The target is DNA topoisomerase 1 (topA) from Thermoplasma acidophilum.

Target sequence: FRIIIAEKADAGRRIAYFLSGGQVKSHRAKGTSYLEFEYNGSKTYLIPLSGHIVEADFESGYSDWNKIDLSDLIDARIVKNIKNKVAYQTLQAFRGKVEEIVIATDYDREGELIGVEALDIIKEGKEEIRRAKFSAL

Starting antibody Fv, with each chain numbered sequentially: VH: EVQLVQSGAEVKKPGATVKISCKVSGYTFTDYYIHWVQQAPGKGLEWMGYVDPISGYTRYNQKFKDKATITADKSTDTAYMELSSLRSEDTAVYFCAREPWLRGYFDSWGQGTLVTVSS VL: DIQMTQSPSSVSASVGDRVTITCKASEDIHKYVAWYQQKPGKAPKLLIYAASSLQSGVPSRFSGSGSGTDFTLTISSLQPEDFATYYCQQSYDYTFGGGTKVEIK

Structure prediction before any mutation:
């Protein structure tokens, strides 16, 4: 089945309605949120995001500037913290279970970065990956 | 039993701020968007905006984006709407309502809160 | 924003009459319209969602139809408790129609 990644919930709903002809199921429970519909005979899920899923930070123990020698910051591991827990958990729930991933985030730098963030969470390397633009939606 | 219980009526002077609460019970607060709807005296319903209680994400009707601030507190199952720089034309009943996530309709409503702005 | 034009603005009818209320959307909204009933001094109550799906607990004399841009709420046999104002709403931008007041003689 197919996954579509949308940058905003409202845009994602419009995409789902357009592709399905208006037969969309919404799911929100247990820390996951996604839309379900059928398109071209394939079950399709749409995961709407609300901006960035992760943010960069230092490892635990390097965030208290009063206690850290500055030379230690040179050696600190930079990690990514989950910023949008529901988006992260939803993407993880579909990881390794999909044939095709469609990135439908905005065609700008922020949208491309959000798309890469989603791919890092959901793909295992076997998936067909597409980049799509849904104009006027 | 699903309930959305709003704070009581308010009387304010022009330029003041008011914060209306909407406490929910009988369902999982984070499964639903909370919307706010204005009804001026003798007028129809006007959508103001919503909050997603999971993330705090908001969307506003452009008319109200500089007037209203909508928030949610998961620890108390309560949504809030703050109205700033009140004017007499902000006199209205304000409803909260819940939307099953992205289904596009409001299946339960609060009882409404009258805000009166007078000099 | 998608605008909803609701007509008529009011109707006077007798108990037992068939009442029809219409909404027209400024663009294609498929079936994404809801209908609400509001009695004086009360919160609105959901009647119909997705153009034609009856909300649980709503009497079967209420029905909805339409798709695309033209939508209808029908009350097949008006009852005294149906005195109210009715609103349509589109699901994309949550815009309401202007309302229809149903008065019972």
């Amino acid at each position: 089945f197919r996954i579509i990644i949308a940058e905003k919930a409202d845009a994602g709903r419009r995409i789902a309605y357009f592709l399905s002809g208006g037969q969309v199921k919404s799911h929100r429970a247990k820390g996951t949120s996604y839309l379900e519909f059928e398109y071209n005979g394939s079950k399709t899920y749409l995961i709407p995001l609300s901006g960035h899923i992760v943010e960069a930070d230092f490892e635990s123990g390097y965030s208290d500037w009063n206690k850290i020698d500055l030379s230690d910051l040179i050696d600190a591991r930079i990690v990514k913290n989950i910023k949008n827990k529901v988006a992260y958990q939803t993407l993880q729930a579909f990881r390794g279970k999909v044939e095709e991933i469609v990135i439908a985030t905005d065609y700008d730098r922020e949208g491309e970065l959000i798309g890469v963030e989603a791919l890092d969470i959901i793909k295992e390397g076997k998936e067909e990956i597409r980049r799509a633009k849904f104009s006027a939606l | 039993e699903v309930q959305l219980v709003q704070s009581g009526a308010e009387v304010k002077k022009p330029g003041a701020t008011v914060k209306i609460s909407c406490k929910v019970s009988g369902y999982t607060f984070t499964d639903y968007y909370i919307h706010w709807v204005q009804q001026a005296p003798g007028k129809g319903l006007e959508w103001m905006g919503y909050v997603d209680p999971i993330s705090g994400y908001t969307r506003y009707n452009q008319k109200f984006k500089d007037k209203a601030t909508i928030t949610a507190d998961k620890s108390t199952d309560t949504a809030y709407m703050e109205l700033s720089s009140l004017r007499s034309e902000d006199t209205a009943v304000y409803f909260c309502a819940r939307e099953p996530w992205l289904r596009g309709y409001f299946d339960s409503w609060g009882q409404g809160t009258l805000v009166t702005v007078s000099s | 924003d998608i605008q909803m034009t609701q007509s008529p603005s009011s109707v006077s009818a007798s108990v037992g009459d068939r009442v029809t209320i219409t909404c027209k959307a400024s663009e294609d909204i498929h079936k994404y319209v809801a209908w609400y009933q509001q009695k004086p001094g009360k919160a609105p109550k959901l009647l119909i969602y997705a153009a034609s799906s009856l909300q649980s607990g709503v009497p079967s004399r209420f029905s909805g139809s339409g798709s695309g841009t033209d939508f209808t709420l029908t009350i097949s046999s008006l009852q005294p408790e149906d005195f109210a104002t009715y609103y349509c709403q589109q699901s994309y931008d949550y815009t309401f129609g202007g309302g229809t007041k149903v008065e019972i003689k």

Every structure and effect described here comes from a computed prediction, not a measurement.

The first mutant combines light-chain E27D and Y32W, and it is predicted to bind far more weakly than the starting antibody. Originally, light-chain E27 forms a salt bridge with target R14, while light-chain Y32 rests against target Y17 and G22 and hydrogen bonds to the G22 backbone. The mutant cannot be placed reliably on the target. A shorter acid may fall short of the arginine, or a larger ring may not fit, but the two effects cannot be separated.

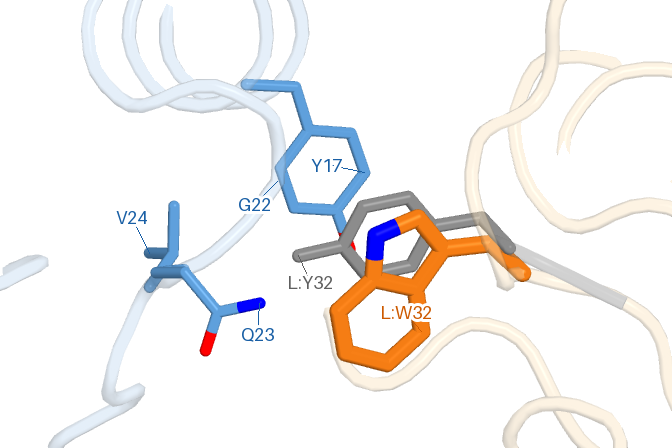
Light-chain Y32W beside target Y17, G22, Q23 and V24, with the old side chain in gray, the new one in orange and the target in blue. The close-ups each come from a single predicted structure, whose polar contacts are dashed; the text counts only contacts that most of the models share.

Pairing light-chain K31H with S91Q greatly reduces predicted binding. In the parent sequence, light-chain K31 has no consistent partner, and light-chain S91 makes a backbone hydrogen bond to target R13. Glutamine might crowd a spot that suits a small serine, though the modelled complex is too uncertain to blame either mutation.

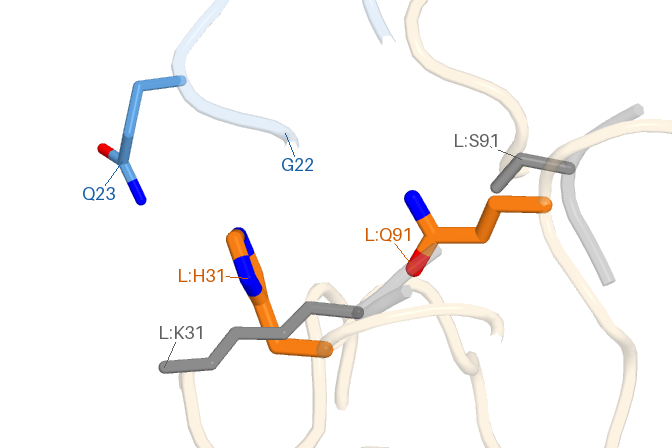
Light-chain S91Q and K31H, with target G22 and Q23.

Heavy-chain W101N together with light-chain K31R comes out far behind in the prediction. Heavy-chain W101 makes a backbone hydrogen bond to target S26 and lies across a patch of strands formed by S26, H27, R28, S33, Y34, L35 and P48. The mutant finds no convincing position. Asparagine cannot cover that much surface, which makes it the likelier cause.

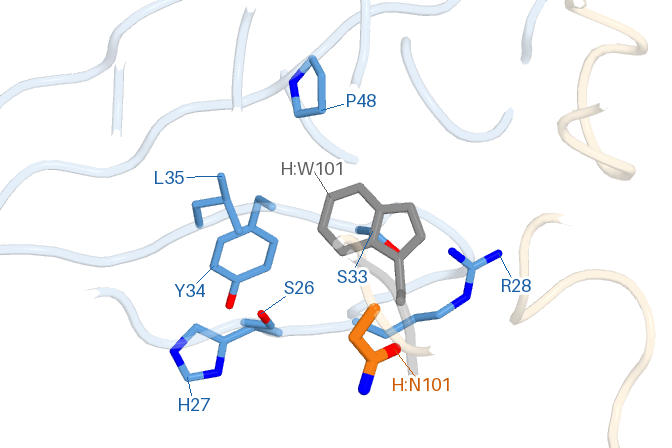
Heavy-chain W101N among target S26 to R28, S33 to L35 and P48.

With heavy-chain Y57E and light-chain K31N, predicted binding is improved. Heavy-chain Y57 only grazes target S50, whereas the glutamate hydrogen bonds to it. Light-chain N31 bonds to the backbone of target G22, a contact the lysine lacks. Meanwhile, light-chain Y32 leaves target G22 to lean on and hydrogen bond with R13, and heavy-chain L102 loses its backbone bond to that arginine. Both new side chains find polar partners in target loops, so either could contribute. This mutant becomes the parent sequence.

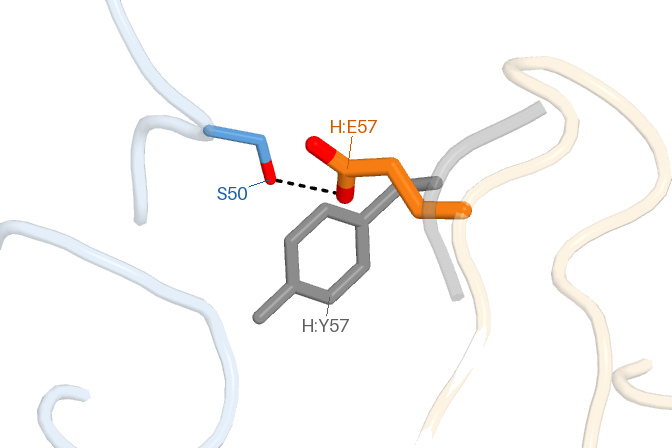
Heavy-chain Y57E next to target S50.

The heavy-chain T30W mutant is expected to be a much weaker binder than this new parent. The threonine only brushes target R28, yet with tryptophan there is no dependable binding arrangement. So light a contact does not explain the loss, although the heavy-chain loop may lack room for a bulky ring.

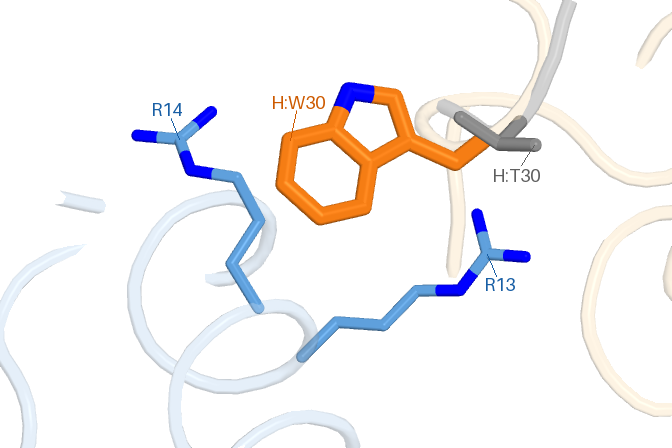
Heavy-chain T30W with target R13 and R14, the parent overlaid on the mutant's pose.

Heavy-chain T30Q plus E57Y is predicted to bind far worse. The pair replaces the threonine near target R28 and the glutamate bonded to target S50, and the resulting contacts are unreliable. Since the starting antibody tolerates heavy-chain Y57, suspicion falls on T30Q, though it is not tested alone.

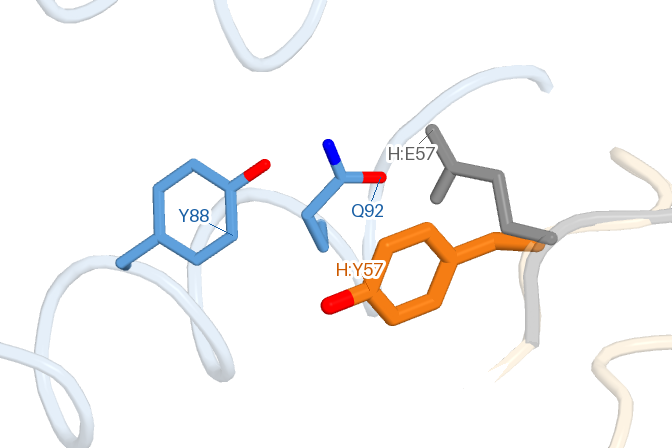
Heavy-chain E57Y with target Y88 and Q92, the parent overlaid on the mutant's pose.

On its own, heavy-chain Y50Q sharply reduces predicted binding. The tyrosine makes only marginal contact with target D10 in the parent sequence, and the mutant has no well-defined position on the target. That contact hardly accounts for the drop. Perhaps the ring fills space that the smaller glutamine cannot.

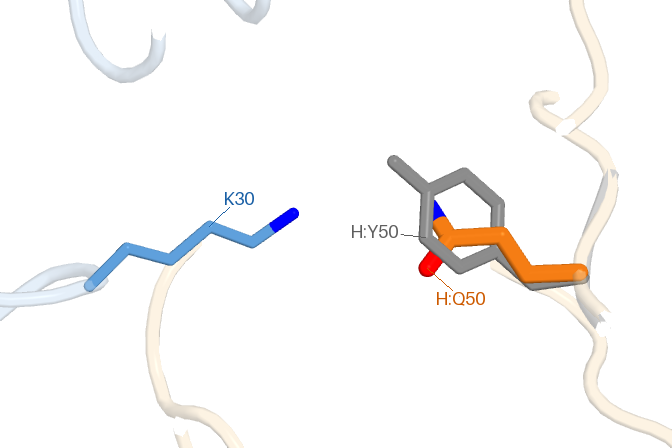
Heavy-chain Y50Q with target K30, the parent superimposed on the mutant's pose.

At the same position, heavy-chain Y50R is predicted to bind more tightly. Arginine turns the marginal contact with target D10 into a salt bridge, and heavy-chain L102 regains its backbone hydrogen bond to target R13. The new positive charge also sits close to R13, but pairing with the acid on this target helix appears to outweigh the repulsion. The mutation joins the parent sequence.

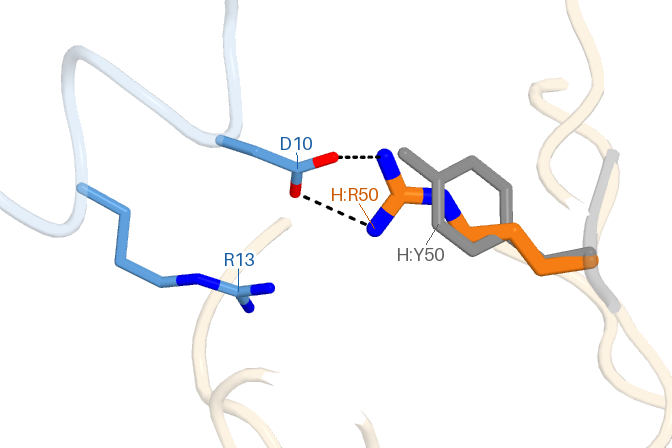
Heavy-chain Y50R beside target D10 and R13.

Heavy-chain I54A with light-chain H30V leaves predicted binding essentially unchanged. Heavy-chain I54 sits against target R28 and V86, while alanine scarcely reaches R28. The light-chain valine touches target G21, as the histidine does. Elsewhere, heavy-chain L102 loses its bond to target R13, and light-chain Y92 comes away from target Y17. These contacts seem dispensable, unless the two mutations offset each other. The parent sequence stays as it is.

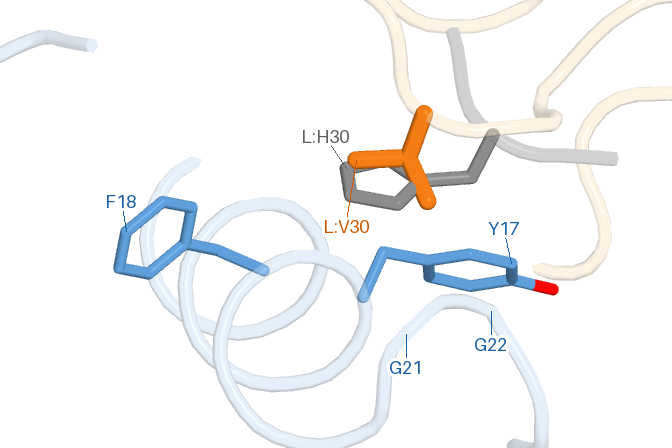
Light-chain H30V near target Y17, F18, G21 and G22.

Combining heavy-chain I54H and W101I puts the mutant far behind in the prediction. In the parent, heavy-chain I54 meets target R28 and V86 and the tryptophan covers the target's strands, but no trustworthy complex emerges once both are replaced. Because heavy-chain position 54 has just tolerated alanine, losing the broad ring is the more plausible cause.

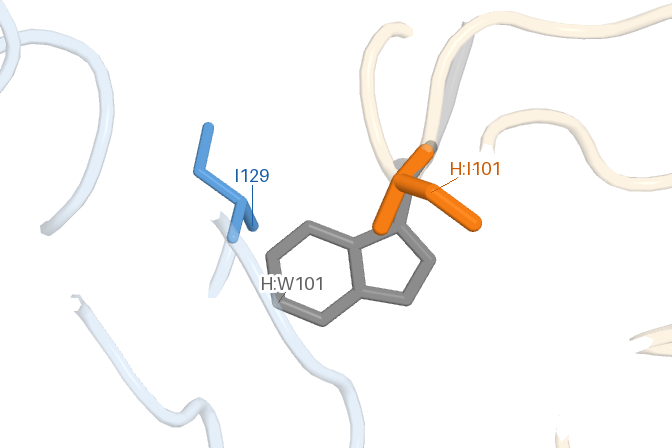
Heavy-chain W101I with target I129, the parent overlaid on the mutant's pose.

Heavy-chain W101F alone is predicted to bind much more weakly. The parent's tryptophan contacts target H27, R28, S33, Y34 and P48 and makes a backbone bond to S26. Phenylalanine is also aromatic, yet the antibody no longer settles convincingly on the target. This patch apparently needs the size or shape of tryptophan's double ring.

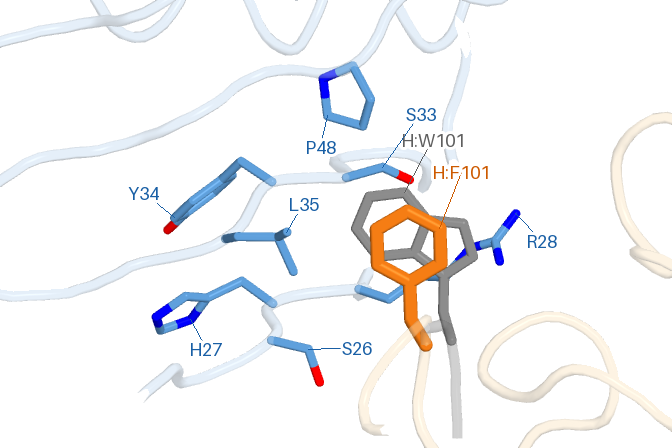
Heavy-chain W101F among target S26 to R28, S33 to L35 and P48.

Predicted binding is greatly reduced by heavy-chain L102R. The leucine nestles among target A9, R13 and L35, between a helix and a strand, with a backbone hydrogen bond to R13. The mutant's contacts are uncertain, but arginine would bring a positive charge into a partly nonpolar spot beside another arginine, which is probably a poor match.

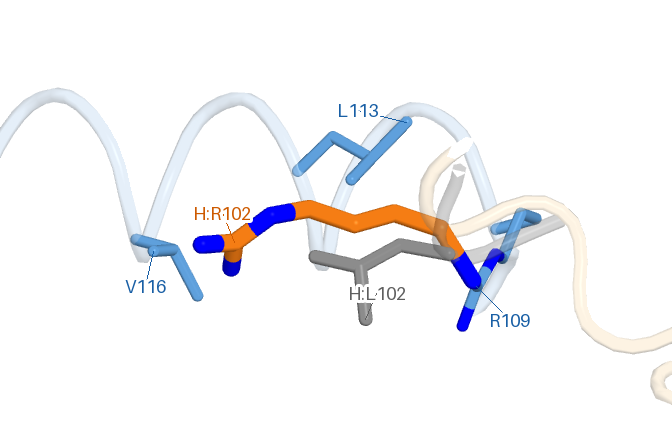
Heavy-chain L102R with target R109, L113 and V116, the parent superimposed on the mutant's pose.

Heavy-chain E57S comes out about level with the parent sequence in the prediction. Serine gives up the hydrogen bond to target S50 and finds no lasting replacement, and the backbone bond from heavy-chain L102 to target R13 also disappears. The S50 bond therefore seems to add little, so the earlier gain may owe more to light-chain K31N or to removing heavy-chain Y57. The glutamate is kept.

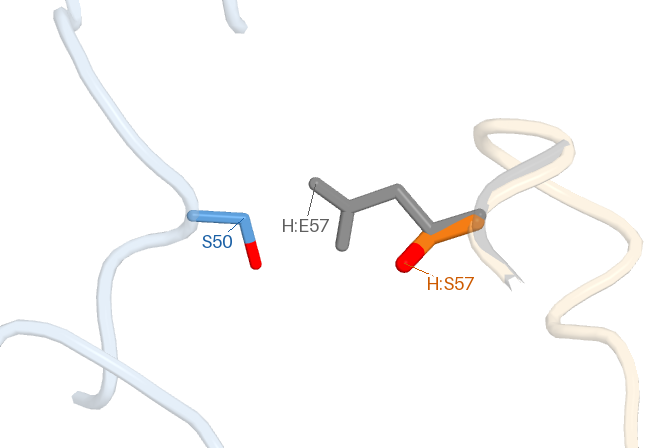
Heavy-chain E57S next to target S50.

A mutant carrying heavy-chain I54Y and light-chain H30Y is expected to be a slightly stronger binder. Heavy-chain position 54 trades target R28 and V86 for the loop residues K30 and G31. Light-chain Y30 keeps the contact with target G21 and extends to Y17 and F18, aromatic helix residues that plausibly suit its ring. Heavy-chain D31 gains a hydrogen bond to the target K30 backbone, and light-chain Y92 now presses against target R13, while heavy-chain L102 loses its bond there. Neither tyrosine can claim the small gain alone, and both enter the parent sequence.

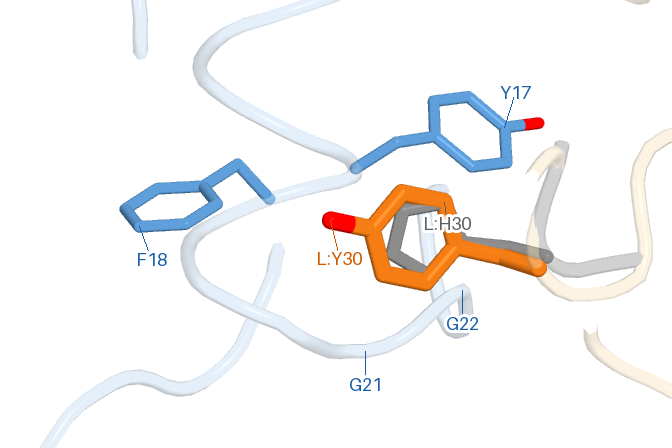
Light-chain H30Y near target Y17, F18, G21 and G22.

With heavy-chain D31L, the antibody is predicted to bind far worse. The aspartate lies against target R28 and hydrogen bonds to the backbone of target K30, whereas the leucine mutant cannot be positioned with confidence. A nonpolar side chain probably fits poorly beside these basic residues, and it cannot form a hydrogen bond. The aspartate stays.

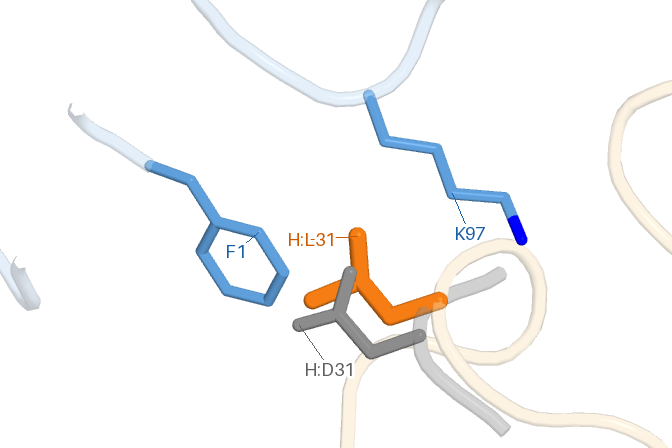
Heavy-chain D31L with target F1 and K97, the parent overlaid on the mutant's pose.

The best design in the series carries heavy-chain Y50R, I54Y and Y57E with light-chain H30Y and K31N. It is predicted to bind far better than the starting antibody, with moderate confidence in the modelled interface.

Final sequence: VH: EVQLVQSGAEVKKPGATVKISCKVSGYTFTDYYIHWVQQAPGKGLEWMGRVDPYSGETRYNQKFKDKATITADKSTDTAYMELSSLRSEDTAVYFCAREPWLRGYFDSWGQGTLVTVSS VL: DIQMTQSPSSVSASVGDRVTITCKASEDIYNYVAWYQQKPGKAPKLLIYAASSLQSGVPSRFSGSGSGTDFTLTISSLQPEDFATYYCQQSYDYTFGGGTKVEIK

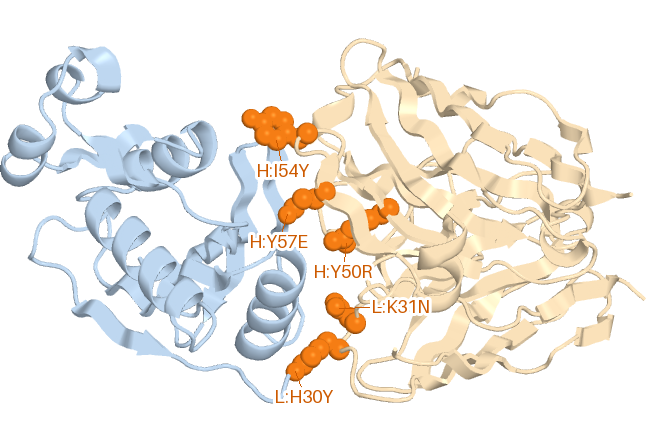
The final complex, with the target in pale blue, the antibody in pale orange and the side chains that differ from the start as orange spheres.

The predictions favor a binder that covers the target's strands while matching the charges on its neighboring helix. On the strands, that means tryptophan at heavy-chain 101, with heavy-chain D52 pairing with target R28 and heavy-chain R103 bonding to target S26. On the helix, target D10 takes heavy-chain R50 and R59, and target R14 takes light-chain E27. Target R13 is held by heavy-chain E99 and L102 and light-chain Y32, Y92 and Y94. Several of these positions are never varied, so their roles rest on modelled contacts alone.

Around this core, the predictions favor heavy-chain T30 and D31 near target R28 and a neutral hydrogen bonder, asparagine, at light-chain 31, though its benefit appears only in a double mutant. Heavy-chain 54 and 57 and light-chain 30 are more forgiving, with a slight edge for the two tyrosines together at heavy-chain 54 and light-chain 30. The clearest things to avoid are all in the heavy chain: a smaller side chain at 101, even an aromatic one, arginine at 102, glutamine at 50, a bulky residue at 30 and leucine in place of the acid at 31.